Interviewer: The target is a DUF6985 domain-containing protein from Cyanophyceae.

Target sequence: MTLHDSDFGPMHFDGSHWRLERRVRFNGVDIPVQIEPEDADTRTLSSVQREAVQLALTLPPDVLVLAAPAVVQNYEVYRDLIGDEAMPLLSASIDVWQAVQPSYIEVPPHGEITTPTFLLFAECDWDVEHGLVVRFRNGHADASSQQGELGLEG

Starting minibinder: SRILLLAGLRRALLRAIKRAKARGEDVSDLQRAYTAVNRRLRGSEAFREFRRRDPRRADRIVSGLAEVFGQYSPAELVRAAYALLRALQ

Folding the sequences together gives this model.
């Protein structure tokens, strides 16, 4: 269940995802990148998926600054519900990353995306059950939500 | 197990906060209970392993417990949360 990709190197299939052997550093953590194939028989990445993987592997040095506003939107939803004492107003948007622990990056199946899209899956301090997902389209973070609630288009 | 009951209470507490805020009611006791419950679950390796092993089954079990606790009043939810937190100490 190992494929060597000319651009991305070794990948391992675990029964549901192709996982790259190389890792990406995000918020101080080295995390894997995985790709969900269209179906279990798919052995290739589509062009849109390949572009998404390339973007995930070449994150700019200031990605945390650039992505922080999307994560803060979710933080603020919870702050409204849970209150200021447990979730203080952030001094700067970048500070939200202190409460976020990245787990992995996932590229969705070809049929679910029309633009290069990857998702950052993470744990977060304010929702231990559902965690956090951050959507990146064309390399730019534009939404975050709880896992399973984030739309891929819109 | 008691950790799964606590997870169900977490969901019920969040739902109770949403309902109380919509009615303009005081949510401070519910919010404190939610925060304490969420912190305890965050520190639980047993809970993390349960979620990883079979996420869909975990969701079904926790959802069923949350429905049971959804019949509790806000005061009952707060009391149940702290009773379970003490039992897990």
């Amino acid at each position: 269940m190992t494929l060597h990709d000319s651009d991305f190197g070794p990948m391992h299939f675990d029964g549901s995802h192709w996982r790259l052997e190389r890792r990406v550093r995000f918020n101080g953590v080295d995390i894997p990148v995985q790709i969900e194939p269209e179906d279990a028989d798919t052995r290739t990445l589509s062009s849109v998926q390949r572009e998404a993987v390339q973007l995930a592997l070449t994150l700019p040095p200031d990605v945390l600054v650039l992505a922080a506003p999307a994560v803060v939107q979710n933080y603020e939803v919870y702050r409204d519900l849970i209150g200021d004492e447990a979730m203080p107003l952030l001094s700067a948007s970048i500070d939200v990353w202190q409460a976020v622990q990245p787990s992995y990056i996932e590229v969705p199946p070809h049929g679910e995306i029309t633009t290069p899209t990857f998702l950052l899956f993470a744990e977060c301090d304010w929702d231990v059950e559902h965690g956090l997902v951050v959507r990146f389209r064309n390399g730019h973070a534009d939404a975050s939500s709880q896992q399973g609630e984030l739309g891929l288009e819109g | 197990s008691r950790i799964l009951l606590l997870a169900g209470l977490r969901r019920a507490l969040l739902r109770a906060i949403k309902r109380a805020k919509a009615r303009g009611e005081d949510v401070s006791d519910l919010q404190r209970a939610y925060t304490a419950v969420n912190r305890r679950l965050r520190g639980s390796e047993a809970f993390r392993e349960f979620r990883r092993r079979d996420p869909r089954r975990a969701d079904r079990i926790v959802s069923g417990l949350a429905e049971v606790f959804g019949q509790y009043s806000p005061a009952e939810l707060v009391r149940a949360a702290y009773a379970l937190l003490r039992a897990l100490q």

Designer: Every structure and every verdict on binding here comes from prediction, not measurement.

Interviewer: What does the first step, Q31R/D59R, do?

Designer: It scores above the start and becomes the working design. In binder helix 2, Gln31 hydrogen-bonds to the backbone of target Leu81, and the longer Arg31 also reaches the backbones of Asp80 and Ile82. In helix 4, replacing Asp59 removes a negative charge near target Glu129, though Arg59 finds no lasting partner. Either substitution could be responsible.

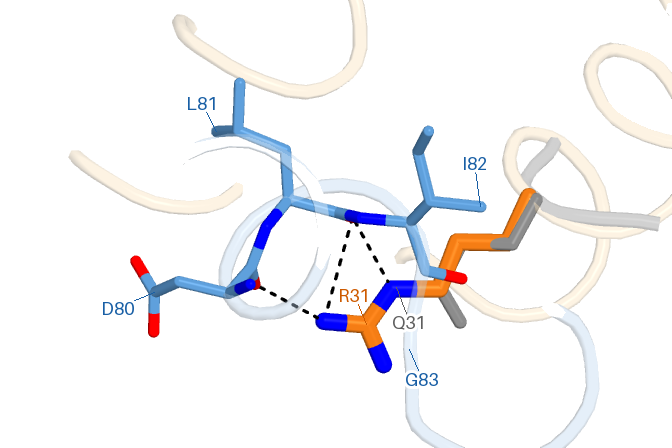
Q31R beside target Asp80, Leu81, Ile82 and Gly83, with the old side chain gray, the new one orange and target residues blue. Dashes in these pictures mark polar contacts in a single prediction; the discussion ignores those that don't recur across predictions.

Interviewer: How about R42F, in helix 2?

Designer: The calculation strongly disfavors it. Binder Arg42 lies against target Asp125 and Val128, and with phenylalanine there the binder cannot be placed reliably. An uncharged ring probably suits that acidic loop poorly.

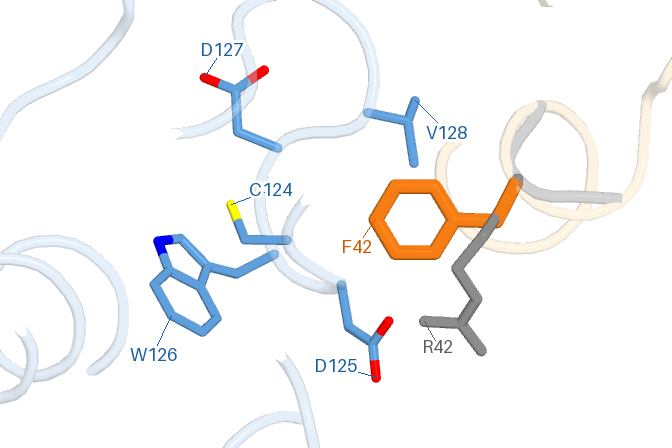
R42F overlaid on the earlier pose, near target Asp125 and Val128.

Interviewer: And Y34H/N38Q/F47W?

Designer: That is a better predicted binder, so all three carry forward. His34 still touches target Ile82 but gives up tyrosine's hydrogen bond to the Trp126 backbone. Gln38, longer than asparagine, trades a backbone bond at target Asp125 for one at Trp126 and keeps its bond to Val128. In helix 3, Trp47 stays against target Glu129 and adds a bond to the Val128 backbone, which phenylalanine's ring cannot donate. Their contributions can't be separated.

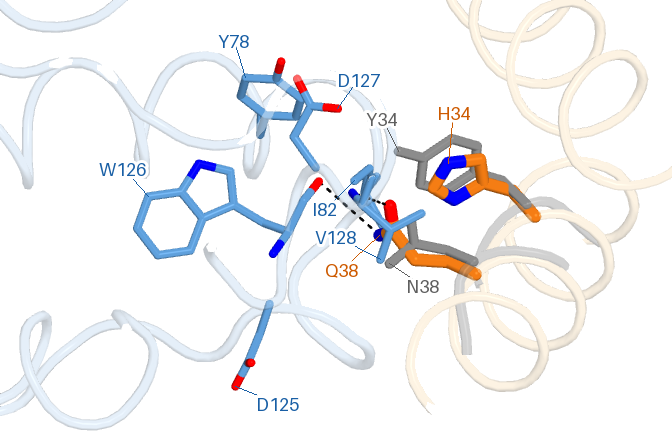
N38Q and Y34H with target Ile82 and the loop from Asp125 to Val128.

Interviewer: Where does L14W/H34W/R42K land?

Designer: Below the working design. In helix 1, Trp14 extends leucine's contact with target Leu81 to Tyr78 and Ile82. Trp34 still meets Ile82, and Lys42 swaps a backbone bond with target Asp125 for a salt bridge. However, binder Lys21, Arg31 and Gln38 each lose some packing, so the added bulk may unsettle its neighbors.

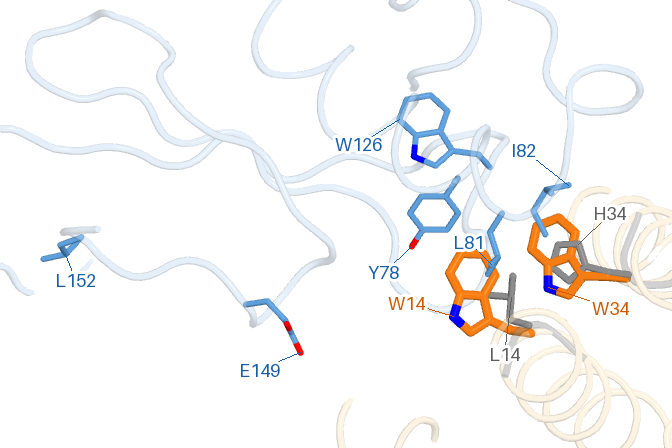
L14W and H34W near target Tyr78, Leu81, Ile82 and Trp126.

Interviewer: What about L14I alone?

Designer: It is disfavored, and Leu14 stays. The side chain's contact moves from target Leu81 to Ile82. Both replacements tried here are hydrophobic, so leucine's shape may matter as well as its greasiness.

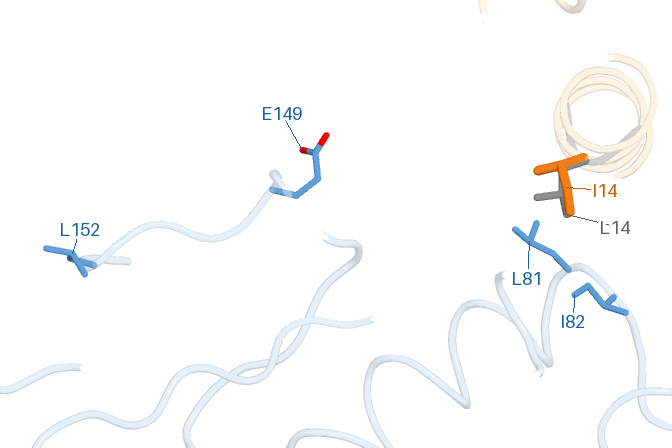
L14I beside target Leu81 and Ile82.

Interviewer: How does R10K/R15K/R31K fare?

Designer: It scores far below the working design, with no dependable arrangement of the complex. Beforehand, binder Arg10 forms salt bridges with target Asp127 and Glu129, Arg31 bonds to the target backbone, and Arg15 has no stable partner. Lysine preserves the charge, so arginine's reach and extra hydrogen-bond donors may matter at one or more of these sites.

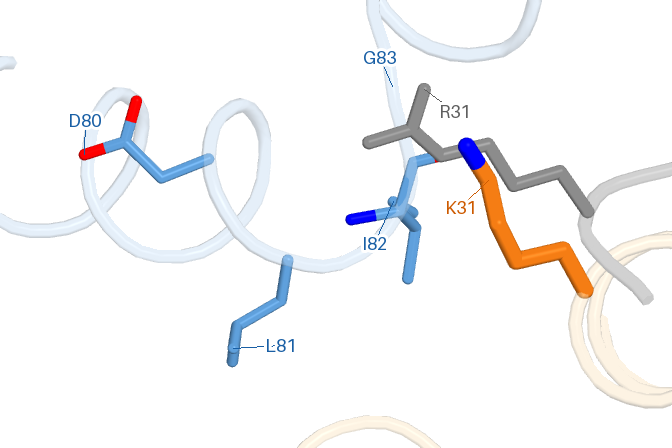
R31K beside target Asp80 through Gly83.

Interviewer: What comes of R31Q/Q38E/P55Q?

Designer: A much poorer predicted binder. Gln31 loses the backbone bonds to target Asp80 and Ile82. Glu38 lets go of target Trp126 and bonds to the Asp127 and Val128 backbones, bringing negative charge to an acidic loop. In helix 4, Gln55 gains a hydrogen bond to target Gln147, but this and other new contacts evidently don't compensate.

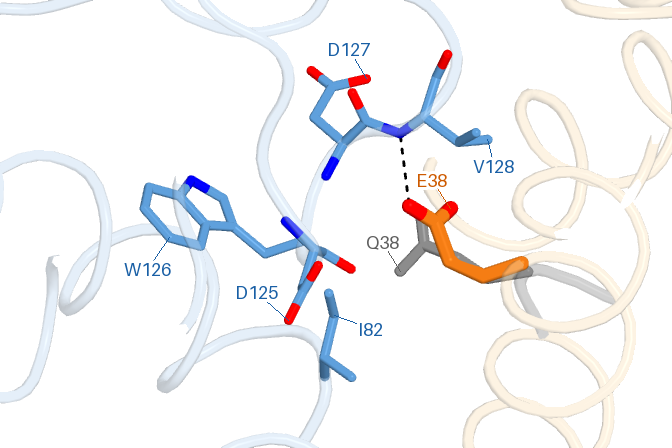
Q38E near target Trp126, Asp127 and Val128.

Interviewer: And H34E by itself?

Designer: It is heavily disfavored. Binder His34 rests on target Ile82, whereas glutamate makes no lasting contact. The binder shifts, and its Arg11 takes over from Arg10 in pairing with target Asp127. A carboxylate is probably a poor neighbor for hydrophobic Ile82.

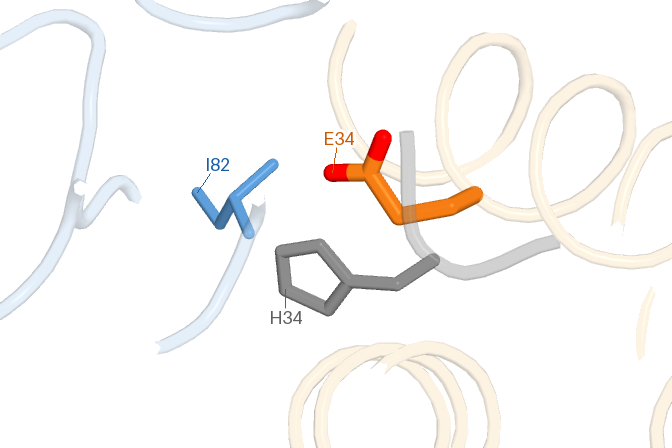
H34E beside target Ile82.

Interviewer: What happens with R11H, in helix 1?

Designer: The calculation favors it, and it joins the working design. Arginine's salt bridge to target Glu129 becomes a hydrogen bond with close packing, and binder Val62 now touches that glutamate too. The compact ring may allow a snugger fit that outweighs the lost charge pair.

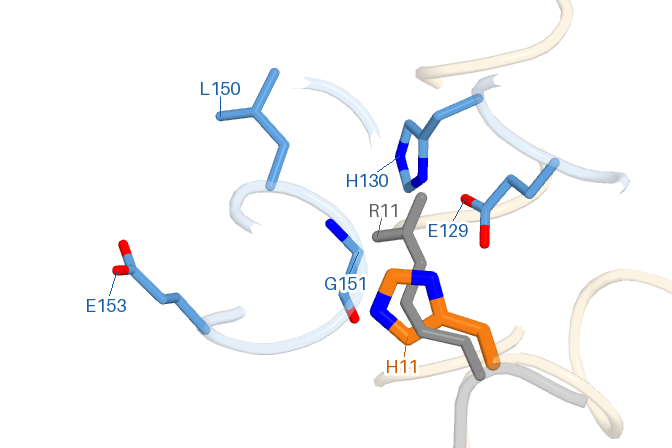
R11H near target Glu129 and His130.

Interviewer: Then R10M/K18M?

Designer: That scores far lower, and the binder's position becomes uncertain. Methionine cannot reproduce Arg10's salt bridges to target Asp127 and Glu129, which is a plausible cause. But binder Lys18, which leans on target Leu81, changes too, so neither can be singled out.

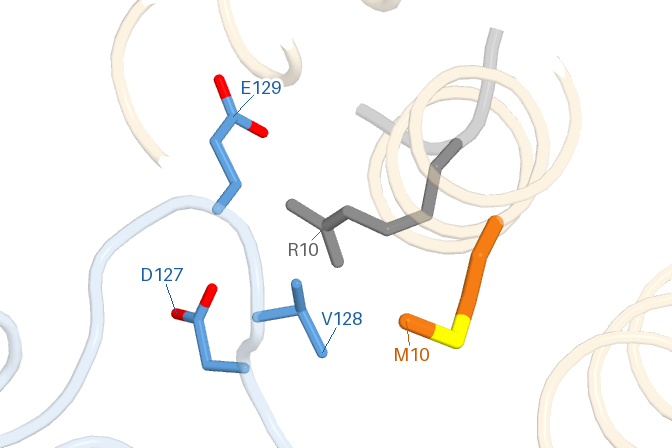
R10M with target Asp127, Val128 and Glu129.

Interviewer: How does H11M/L14I/K18T compare?

Designer: It is a far poorer predicted binder, without a trustworthy pose. These helix 1 substitutions remove the ring that bonds to target Glu129 and alter Leu14 and Lys18, both in contact with target Leu81. L14I is already disfavored alone, but the others' shares are unknown.

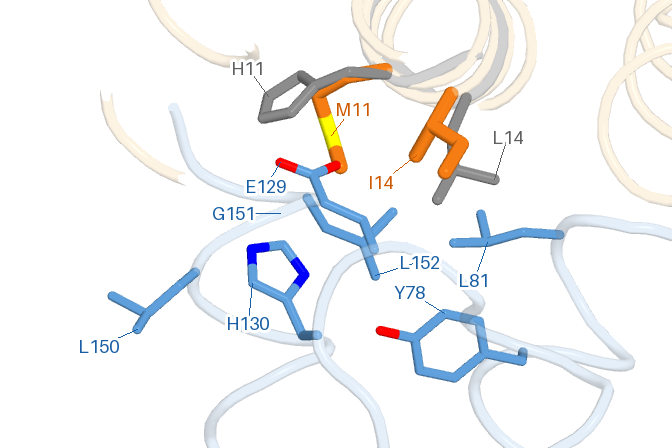
H11M and L14I overlaid on the earlier pose, near target Leu81 and Glu129.

Interviewer: What does Q38W do?

Designer: It scores below the working design. Tryptophan lies against target Ile82, Ala86, Met87 and Trp126 but forfeits glutamine's backbone bonds to Trp126 and Val128. The binder moves, and its Arg10 and His11 lose their polar links to target Glu129. Broader packing seems a poor trade for those bonds.

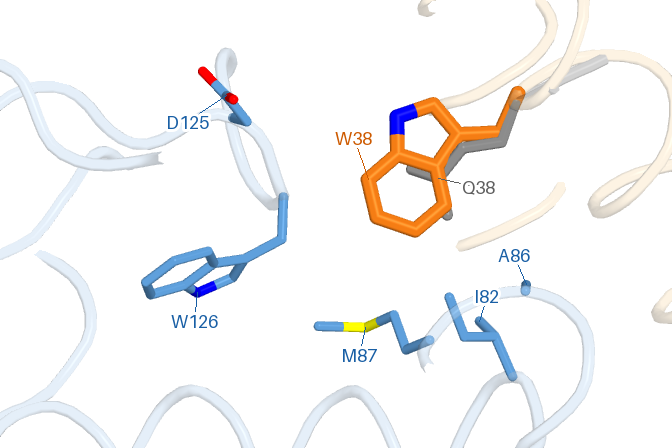
Q38W near target Ile82, Ala86, Met87 and Trp126, with the old binder overlaid on the new pose.

Interviewer: And R42F on the current working design?

Designer: Again it is strongly disfavored, and no convincing complex emerges. Here binder Arg42 hydrogen-bonds to the backbone of target Asp125 and touches Val128. Phenylalanine offers neither that donor nor the charge, and the same result in two backgrounds suggests that this chemistry matters.

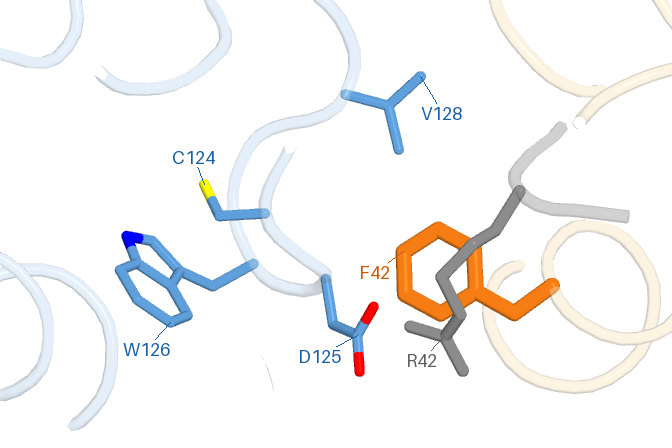
R42F beside target Cys124, Asp125, Trp126 and Val128.

Interviewer: What about R19D, in helix 1?

Designer: It scores above the working design and is kept. Neither arginine nor aspartate makes a persistent contact with the target here, so the contacts don't explain the gain.

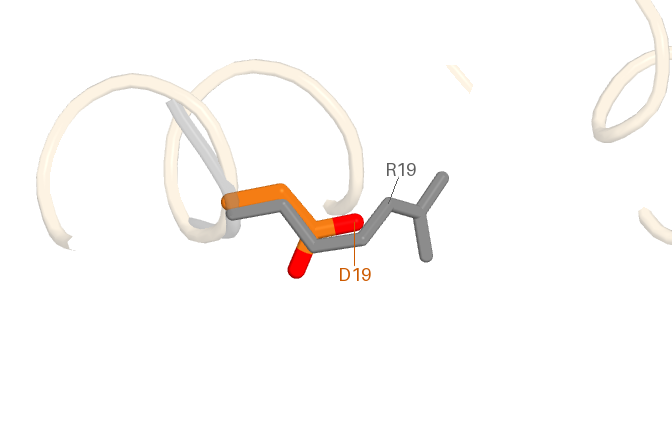
R19D, with no target residue near enough to draw.

Interviewer: How does H11R/H34Y/Q38E turn out?

Designer: Far below the working design, with no reliable placement. His11, against target Glu129, and His34, against target Ile82, revert to their starting residues. Glu38 lacks the amide donor that glutamine offers the target's loop backbone. Q38E now appears in two sharply disfavored combinations, which is suggestive, though neither isolates it.

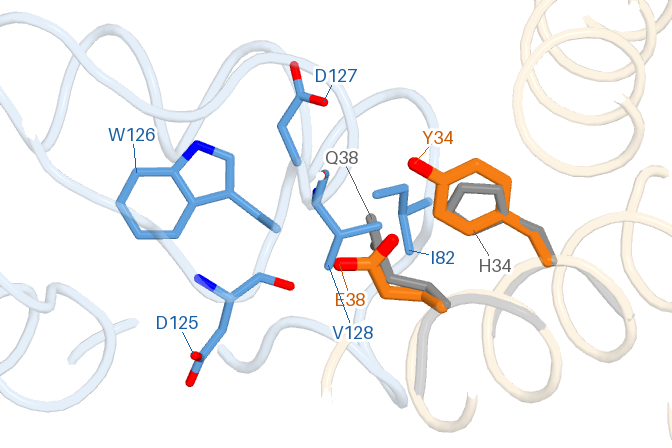
Q38E and H34Y overlaid on the earlier pose, near target Ile82, Trp126 and Val128.

Interviewer: And K21Q?

Designer: It makes a much poorer predicted binder. Glutamine keeps lysine's hydrogen bond to the backbone of target Asp80 but loses the salt bridge to that residue and the contact with Leu81. Binder Thr35 also leaves target Ala86, and Gln38 loses its bond to target Trp126. The backbone bond alone appears insufficient at position 21.

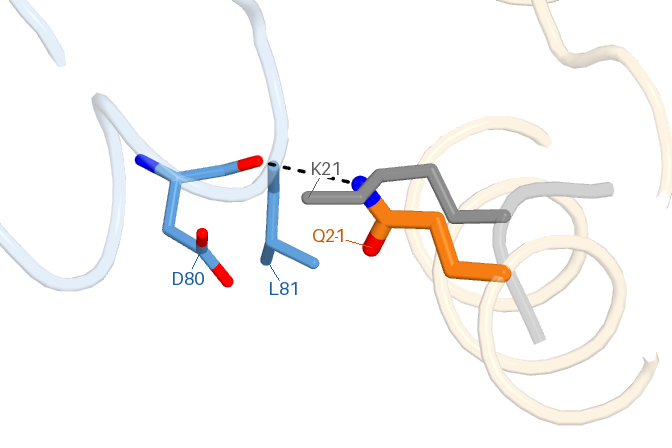
K21Q beside target Asp80 and Leu81.

Interviewer: What is the result for K21S/R31L/R51Y?

Designer: The calculation disfavors it by a wide margin and cannot settle on a pose. Serine removes Lys21's charge opposite target Asp80, leucine cannot make Arg31's side-chain hydrogen bonds, and tyrosine cannot replace the salt bridge from Arg51, in helix 3, to target Glu123. Any of these could contribute.

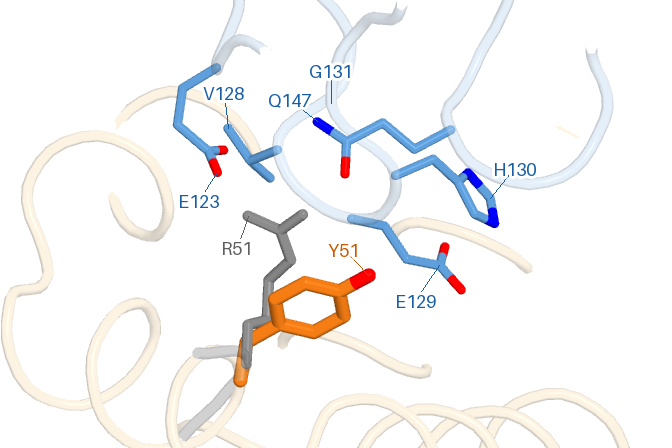
R51Y overlaid on the earlier pose, near target Glu123, Val128 and Glu129.

Interviewer: Which design is best overall?

Designer: The one carrying R11H/R19D/Q31R/Y34H/N38Q/F47W/D59R. It scores far above the start, and its interface is predicted with confidence.

Final sequence: SRILLLAGLRHALLRAIKDAKARGEDVSDLRRAHTAVQRRLRGSEAWREFRRRDPRRARRIVSGLAEVFGQYSPAELVRAAYALLRALQ

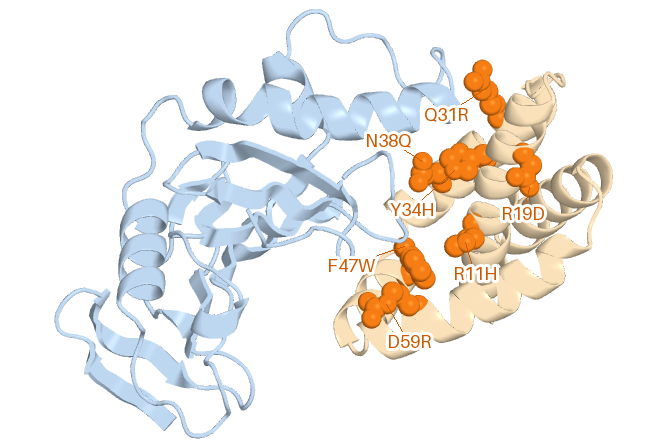
The final complex, with the target pale blue, the binder pale orange and side chains that differ from the start as orange spheres.

Interviewer: So what does this target want from a binder?

Designer: The predictions favor holding two patches. At the target's helix end, Asp80 to Ile82, binder Leu14, Ile17 and Lys18 gather around Leu81, and the His34 ring meets Ile82. Position 21 is best served by a positive charge facing target Asp80, and position 31 by a long donor such as arginine that reaches the backbone.

At the target's acidic stretch, Glu123 to Glu129, they favor binder arginines at 10, 42 and 51, a compact histidine at 11, and side chains that bond to the backbone, as Gln38 and Trp47 do.

They disfavor glutamate at 34 and possibly 38, tryptophan at 38, phenylalanine at 42, reshaping Leu14 and neutralizing Lys21. Extra packing does not improve predicted binding in these steps when it displaces existing contacts.